# Substitutions in a minibinder against the recombinase IntI4

The starting design is a 73-residue minibinder, two helices joined by a loop, modelled against the site-specific recombinase IntI4 from Gammaproteobacteria. Every structure here is generated by a model, and every effect on binding is predicted from those structures rather than measured.

Target sequence: MNKSPFLQHIIETMREKRYAKRTIEAYIYWIKFYINFHNKQHPAQLNDSDVETFLNFLVIKGKVAAQTQAGALNALSFLYKVIIEKPITLKLNFVRSQRQQKLPNAYLDIHCNKTIKLILNQCIMEKA

Starting design: DDDDDDDFDEMLLNYHRMQMDHAREDAEETEAEYGLSGPQARLFRARISRLLRKMQREYDEALEDIRRRRRRQ

Co-folded model of the target and the binder:
């Protein structure tokens, strides 16, 4: 597979900022999806309405859970604020997912790795 | 169009695969960090396996939804 110099730049920038490996992988996943969704147009040529269209697609057609949609928004917010340096406005208007996953989907956002630690703690307490 | 829909469906399925891989990696790192052994490690691994099976069911449901949509077209 061809490796995009743009995506490589994002990876290197995130590494310099000390993002966790799994966060980098998740953000790159969403940025690739967003680029593919907009017919491989460079994100610098897109704007707030293009972000709204993608987020709407994820819910309306993709049927993604709320946590999944939030992960996509976090990745795109980073892309435009840090990489493109043209932040998304705070007034985005998009359909928010009402679907809740019954499982902890902690890996939509690397800040949600508490599920594994809760399982660990339960196992320690039960064998005490 | 139709080809784009197939690509997007595959990307959504790949999201589920990535989440399961991340859960496995996090569990392995957590177990190694705490040095679990014996019954604690066995119980921890059983609970992680249960989590992964639930995540697999999410993937299977997403795949089934895709198949139903494609058959209606």
């Amino acid at each position: 597979m061809n490796k995009s110099p743009f995506l490589q730049h994002i990876i290197e920038t995130m590494r310099e900022k000390r993002y966790a490996k799994r966060t980098i992988e998740a953000y790159i996943y969403w940025i690739k999806f967003y680029i593919n969704f907009h017919n491989k147009q460079h994100p610098a040529q897109l704007n707030d309405s293009d972000v709204e269209t993608f987020l709407n697609f994820l819910v309306i057609k993709g049927k993604v859970a709320a946590q999944t949609q939030a992960g996509a928004l976090n990745a795109l917010s980073f892309l435009y604020k840090v990489i493109i340096e043209k932040p998304i406005t705070l007034k985005l208007n998009f359909v928010r997912s009402q679907r809740q996953q019954k499982l902890p989907n902690a890996y939509l956002d690397i800040h949600c790795n508490k599920t594994i630690k809760l399982i660990l703690n339960q196992c320690i307490m039960e064998k005490a | 169009d139709d080809d784009d829909d197939d690509d997007f469906d595959e990307m959504l399925l790949n999201y589920h695969r990535m989440q399961m891989d991340h859960a496995r990696e996090d569990a392995e790192e957590t177990e190694a960090e705490y040095g679990l052994s014996g019954p604690q490690a066995r119980l921890f691994r059983a609970r992680i396996s249960r989590l992964l099976r639930k995540m697999q069911r999410e993937y299977d449901e997403a795949l089934e939804d895709i198949r139903r949509r494609r058959r209606r077209q």

Helix 1 makes most of the contacts. Binder F8, M11, L12 and Y15 cover an aromatic surface that includes target Y29, W30, F33 and F37. Further along, binder E25, D26 and E29 surround the positive charge of target R22. The end of helix 1, the loop and the start of helix 2 then meet a hydrophobic patch formed by target I116, I119, L120 and C123.

Each trial is compared with the reference, the best design so far.

## Trial 1: L43I

Binder L43, early in helix 2, rests against target C123 and E126. Predicted binding strength for the L43I variant seems level with the reference, which stays. Isoleucine keeps only the C123 contact, and binder R47 loses its hydrogen bond to target Q122. These contacts at the edge of the patch probably contribute little.

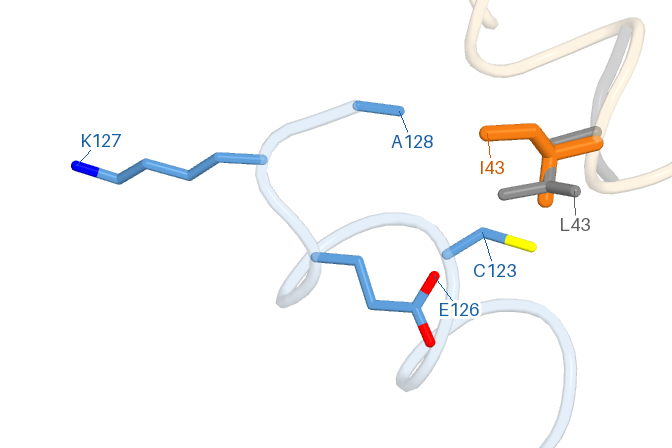
L43I beside target C123, E126, K127 and A128, with the old side chain in gray, the new one in orange and target residues in blue. Dashes in these pictures mark polar contacts in a single prediction; the text goes by what most predictions agree on, which may be fewer bonds.

## Trial 2: D21R

Binder D21, midway along helix 1, has no lasting contact with the target. D21R is predicted to strengthen the interaction and becomes the reference. The arginine forms a salt bridge with target E25, and the binder's own E25 no longer crowds that residue. Offering a positive charge to an acidic spot likely explains the gain.

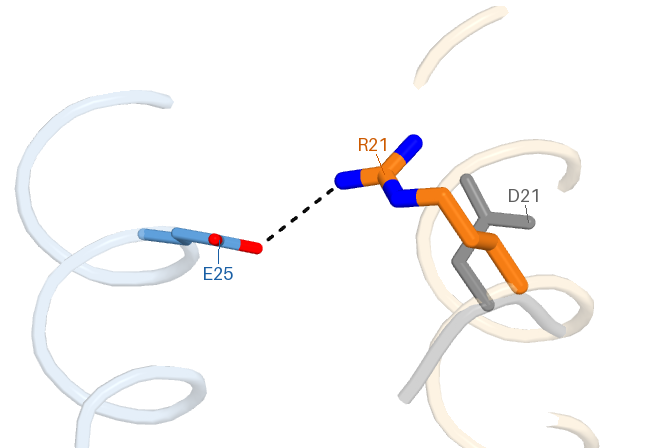
D21R near target E25.

## Trial 3: D26S+F44I

Binder D26 pairs with target R22, touches N113 and I116, and hydrogen-bonds to the N113 backbone. Binder F44 covers target I116, I119, L120 and C123. With D26S+F44I in place, the target is predicted to be engaged less well than by the reference. Both smaller side chains only graze the target. Losing the charge pair or the hydrophobic cover could each account for the drop.

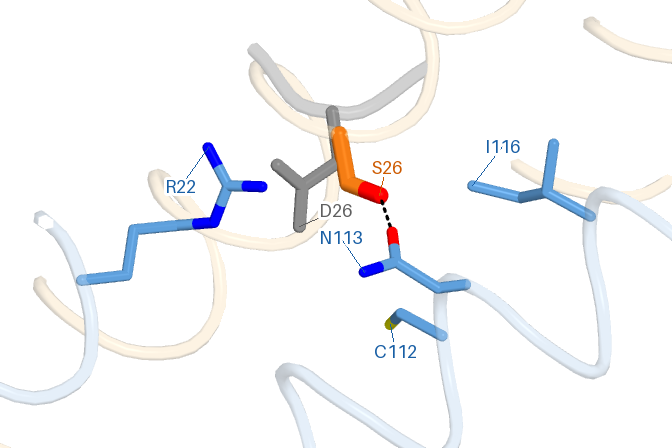
D26S near target R22, C112, N113 and I116.

## Trial 4: E33R+I48K

Binder E33 has no steady partner in the reference, while I48 in helix 2 lies against target I116 and I119. Relative to the reference, E33R+I48K gives a poorer predicted binder. Neither new residue settles onto the target. Lysine is a plausible culprit, since a charge suits a hydrophobic patch badly, but its effect cannot be separated from the arginine's.

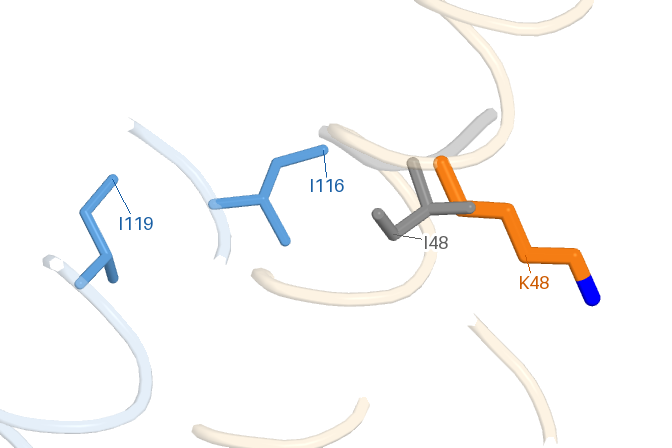
I48K near target I116 and I119.

## Trial 5: F8R

Binder F8 sits among target F33, F37 and F57. Computed binding strength for F8R seems about equal to that of the reference, so F8 stays. Arginine still lies against target F37 and F57 and adds a hydrogen bond to the F37 backbone. Its long chain and polar tip apparently make up for the ring.

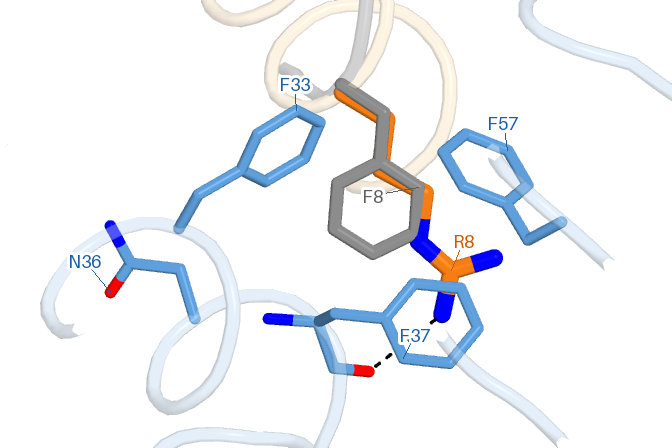
F8R among target F33, N36, F37 and F57.

## Trial 6: H22D+K54M

Binder H22 leans on target R22 and hydrogen-bonds to target E25, while binder K54 touches target L103. H22D+K54M is predicted to weaken the interaction greatly. Aspartate pairs with target R22 but sits close to the like charge of target E25, and binder E29 loses its own bridge to that arginine. Methionine contacts target L103 and P104. An extra acid may overload this region, although the pair leaves the cause open.

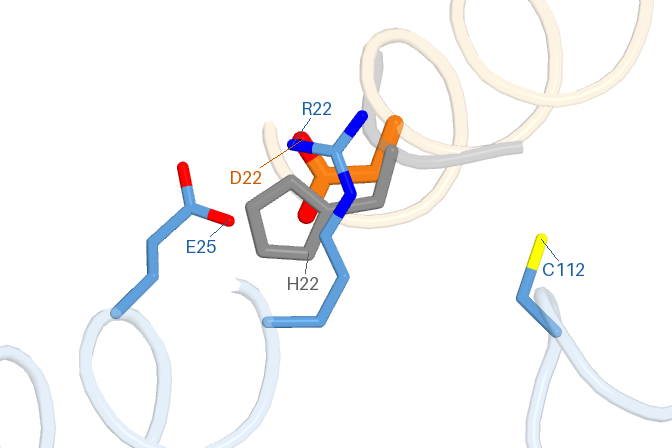
H22D near target R22, E25 and C112.

## Trial 7: L12Q+E29A

Binder L12 fits against target F33 and G62, and binder E29 forms a salt bridge with target R22. With L12Q+E29A, predicted engagement is far worse than with the reference. The model cannot place this variant reliably, so no new contacts can be read. Removing a hydrophobic contact and a charge pair together may loosen separate parts of helix 1.

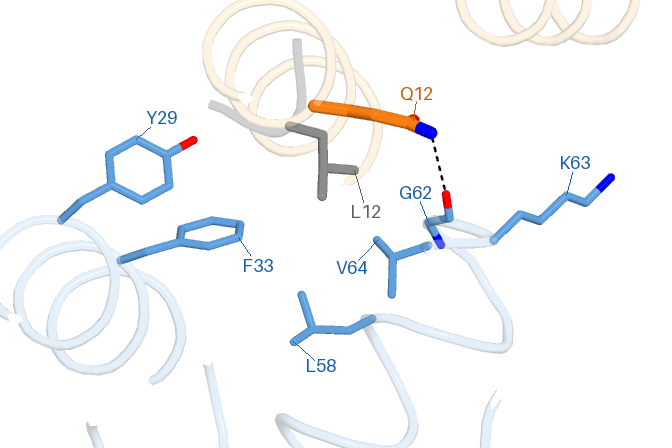
L12Q near target Y29, F33, G62 and V64.

## Trial 8: Q19M+D26E

Binder Q19 only brushes target Y107, while binder D26 bridges to target R22 and contacts N113 and I116. Relative to the reference, Q19M+D26E makes a better predicted binder, and both substitutions are carried forward. Methionine reaches target D109. Glutamate keeps the salt bridge and extends to target C112, while binder Y15 gains hydrogen bonds to target W30 and D109. The new side chains may seat helix 1 more snugly, though neither can be credited alone.

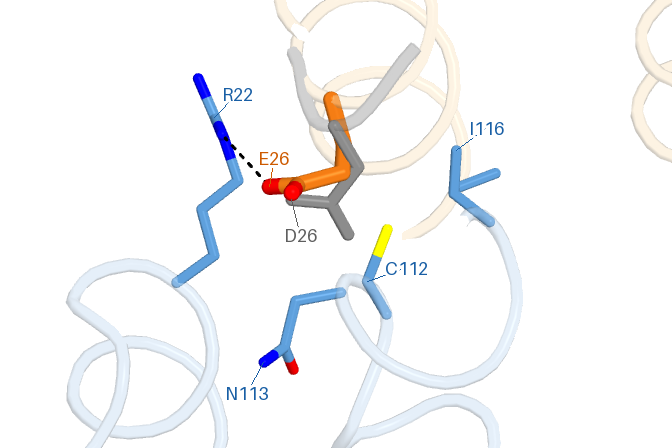
D26E near target R22, C112, N113 and I116.

## Trial 9: M18E+L51F

Binder M18 lies over target A26 and Y29, and binder L51 in helix 2 just grazes target I116 and I119. Predicted binding strength for M18E+L51F seems far lower than for the reference. No dependable pose emerges. A charge on a nonpolar surface could be responsible, as could a ring too bulky for its space.

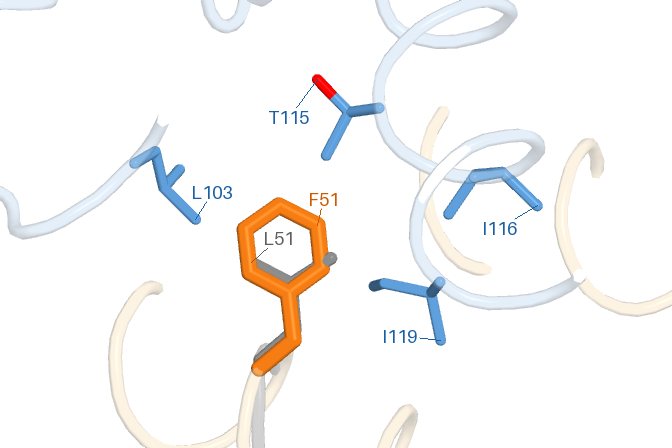
L51F, laid onto the earlier design's pose, near target L103, T115, I116 and I119.

## Trial 10: E26R+L51R

Binder E26 pairs with target R22 and touches C112, N113 and I116, while binder L51 makes only glancing contact. E26R+L51R sharply weakens the predicted interaction. Binder R26 hydrogen-bonds to target N113 but sits near the positive charges of target R22 and K117, and binder R51 meets target T115. Binder Y15 loses its hydrogen bonds. Turning attraction into repulsion at position 26 is a likely contributor.

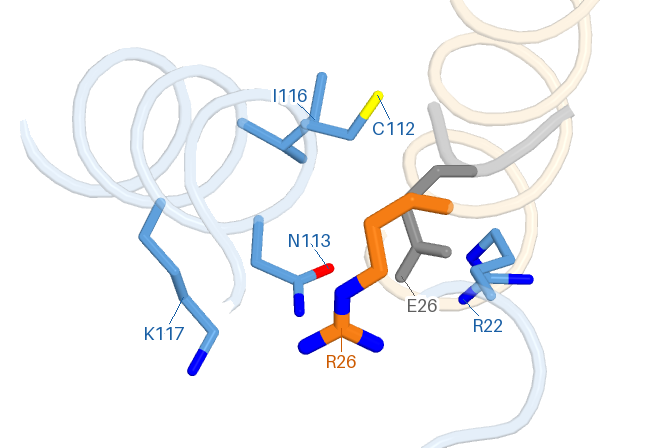
E26R near target R22, N113, I116 and K117.

## Trial 11: L12M+R69D

Binder L12 now contacts target G62 and V64, and binder R69, late in helix 2, lies along target K61. With L12M+R69D, the modelled target is engaged much less well than by the reference. Methionine touches target F33 and V64, aspartate finds no partner, and binder Y15 loses its bond to target D109. These modest changes do not readily explain so large a drop.

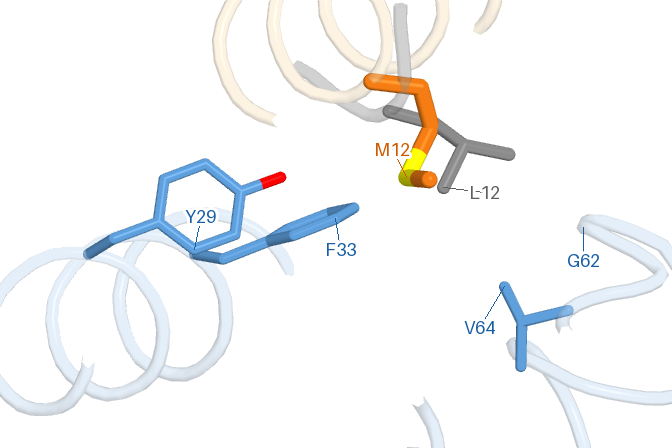
L12M near target Y29, F33, G62 and V64.

## Trial 12: E29D

Binder E29 forms salt bridges with target K21 and R22. E29D makes the design a poorer predicted binder than the reference. Aspartate keeps only the bridge to target R22, and binder Y15 loses its bond to target W30. Since the charge is unchanged, glutamate's extra reach probably matters.

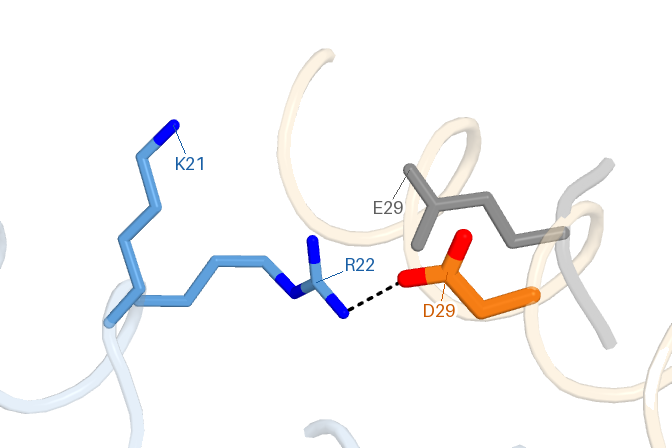
E29D near target K21 and R22.

## Trial 13: L51M+E58L

Binder L51 sits at the fringe of target I116 and I119, and binder E58 pairs with target R99. Computed binding strength for L51M+E58L falls far below the reference. Methionine reaches target Y107 and I116, and leucine touches target Q101. However, the R99 salt bridge and the hydrogen bonds of binder Y15 disappear. The added packing apparently does not repay those losses.

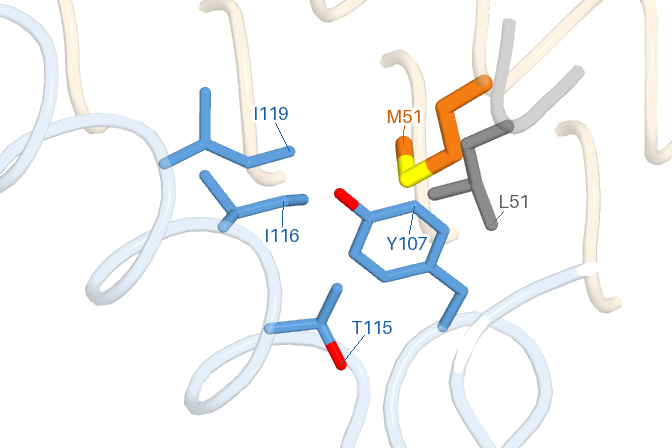
L51M near target Y107, T115, I116 and I119.

## Trial 14: F8W+E26L

Binder F8 nestles against target F33, N36, F37 and F57, and binder E26 bridges to target R22. F8W+E26L is expected to weaken the interaction greatly. Both replacements keep the same neighbours, but leucine cannot form the salt bridge, and binder Y15 loses its hydrogen bonds. The missing charge is a reasonable suspect, though tryptophan's bulk may also contribute.

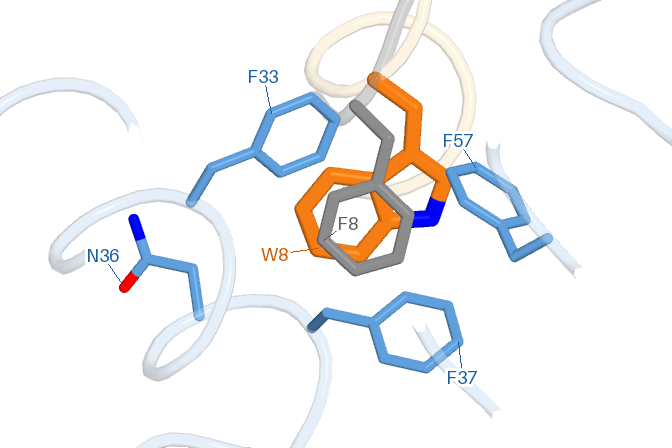
F8W among target F33, N36, F37 and F57.

## Trial 15: E25W

Binder E25 makes a salt bridge with target R22. With E25W in place, predicted engagement is far worse than with the reference. Tryptophan only skims target E25, and binder Y15 loses its bond to target W30. This single substitution suggests that a large ring cannot stand in for an acid beside the target's arginine.

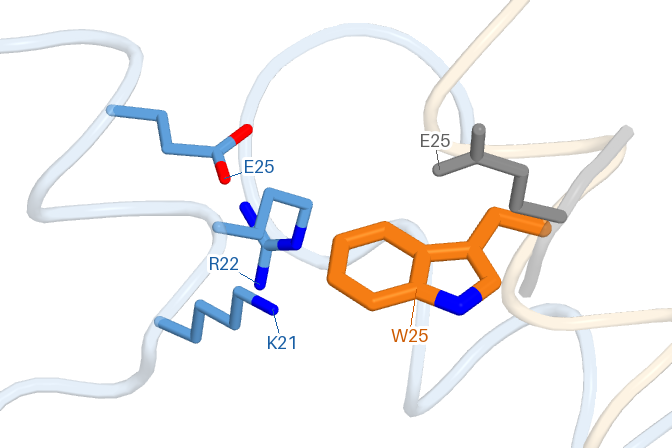
E25W near target K21, R22 and E25.

## Trial 16: A23T

Binder A23, in helix 1, lightly touches target C112 and I116. A23T gives a roughly equivalent predicted binder, and the reference stays. Threonine makes only faint contact with target I116, so there seems to be room for it but little to gain.

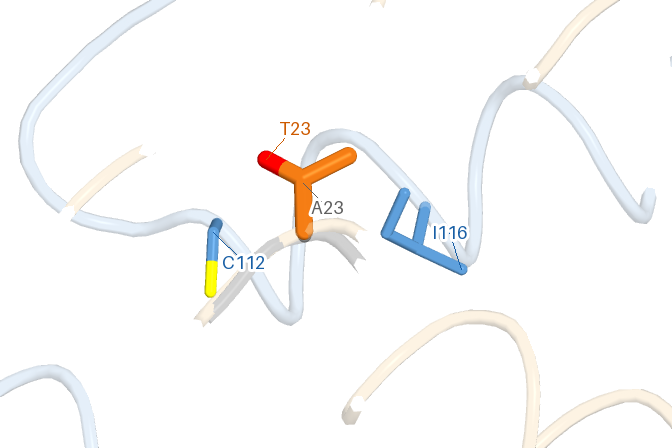
A23T near target C112 and I116.

## Trial 17: L12S+K54A

Binder L12 rests on target G62 and V64, while binder K54 just reaches target K102. Predicted binding strength for L12S+K54A seems much lower than for the reference. Alanine settles against target L103 and P104, but serine merely brushes target Y29, and binder Y15 loses its bond to target W30. Serine may be too small and polar for leucine's place, although it is not tested alone.

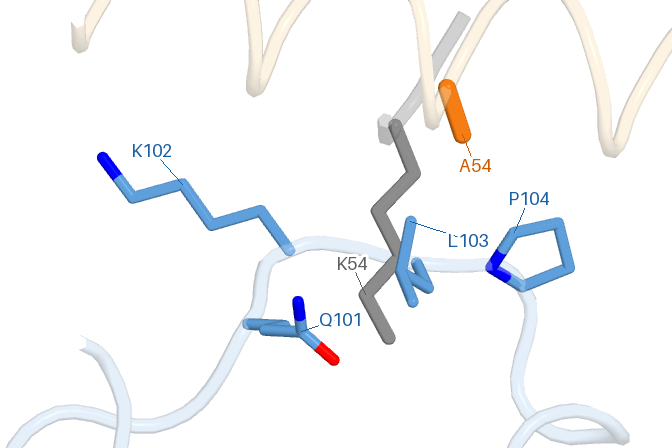
K54A near target Q101, K102, L103 and P104.

## Trial 18: D7R+D65E

Binder D7, early in helix 1, has no steady contact, and binder D65 in helix 2 touches target K63. D7R+D65E is predicted to strengthen the interaction and becomes the reference. Arginine hydrogen-bonds to target N36 despite the nearby positive charge of target K40, and glutamate keeps the K63 contact. The added bond may help, but either substitution could supply the gain.

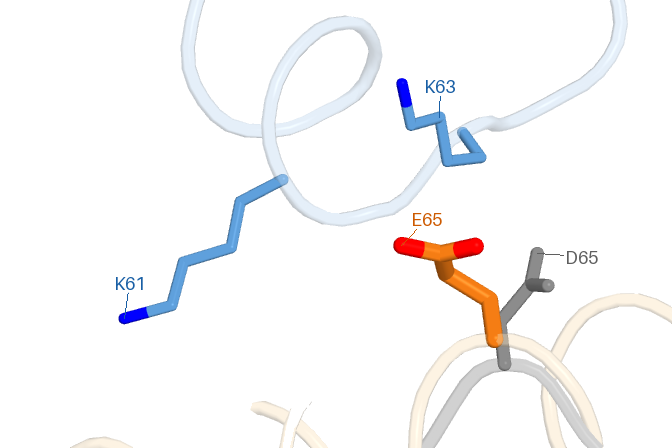
D65E near target K61 and K63.

## Trial 19: L12Y+H22N

Binder L12 contacts target F33, G62 and V64. Binder H22 touches target R22, E25 and C112, with a hydrogen bond to target E25. With L12Y+H22N, predicted engagement is far poorer than with the reference. Tyrosine retains only target V64, while asparagine keeps the hydrogen bond but loses target C112. A poorer fit at either position could be responsible.

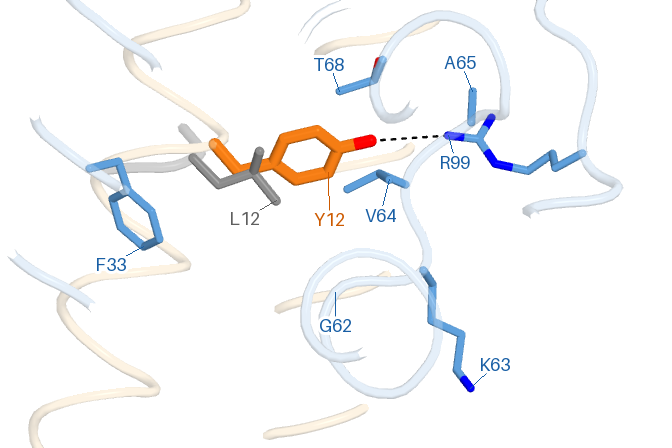
L12Y near target F33, G62, V64 and T68.

## The final design

The best design comes from trial 18 and carries D7R+Q19M+D21R+D26E+D65E. It is predicted to bind far better than the start, with a confidently modelled interface. The salt bridge first seen for binder R21 is not among its steady contacts.

Final design: DDDDDDRFDEMLLNYHRMMMRHAREEAEETEAEYGLSGPQARLFRARISRLLRKMQREYDEALEEIRRRRRRQ

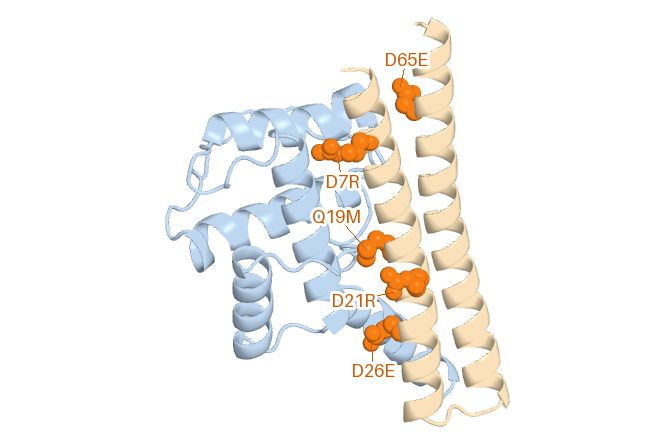
The final complex, with the target in pale blue, the binder in pale orange and side chains that differ from the start as orange spheres.

## What this target wants from a binder

Around target R22, the predictions favor glutamates at binder positions 25, 26 and 29, with histidine at 22. Arginine is favored over aspartate at binder position 21, near target E25.

On the target's aromatic surface, they favor keeping binder L12, Y15 and M18, with methionine at 19. Every replacement of L12 fares far worse, though always alongside another substitution. Y15 is never varied, but its hydrogen bonds vanish in many weaker variants. Position 8 accepts phenylalanine or arginine.

On the patch around target I116 and I119, they favor hydrophobic cover from binder F44 and I48, while position 43 takes leucine or isoleucine. Toward the binder's ends, they favor R7 and E65 as a pair, and keeping E58 opposite target R99.

The predictions argue against removing, reversing or shortening the acids facing target R22 and, less certainly, against putting charged or small polar side chains on the hydrophobic surfaces.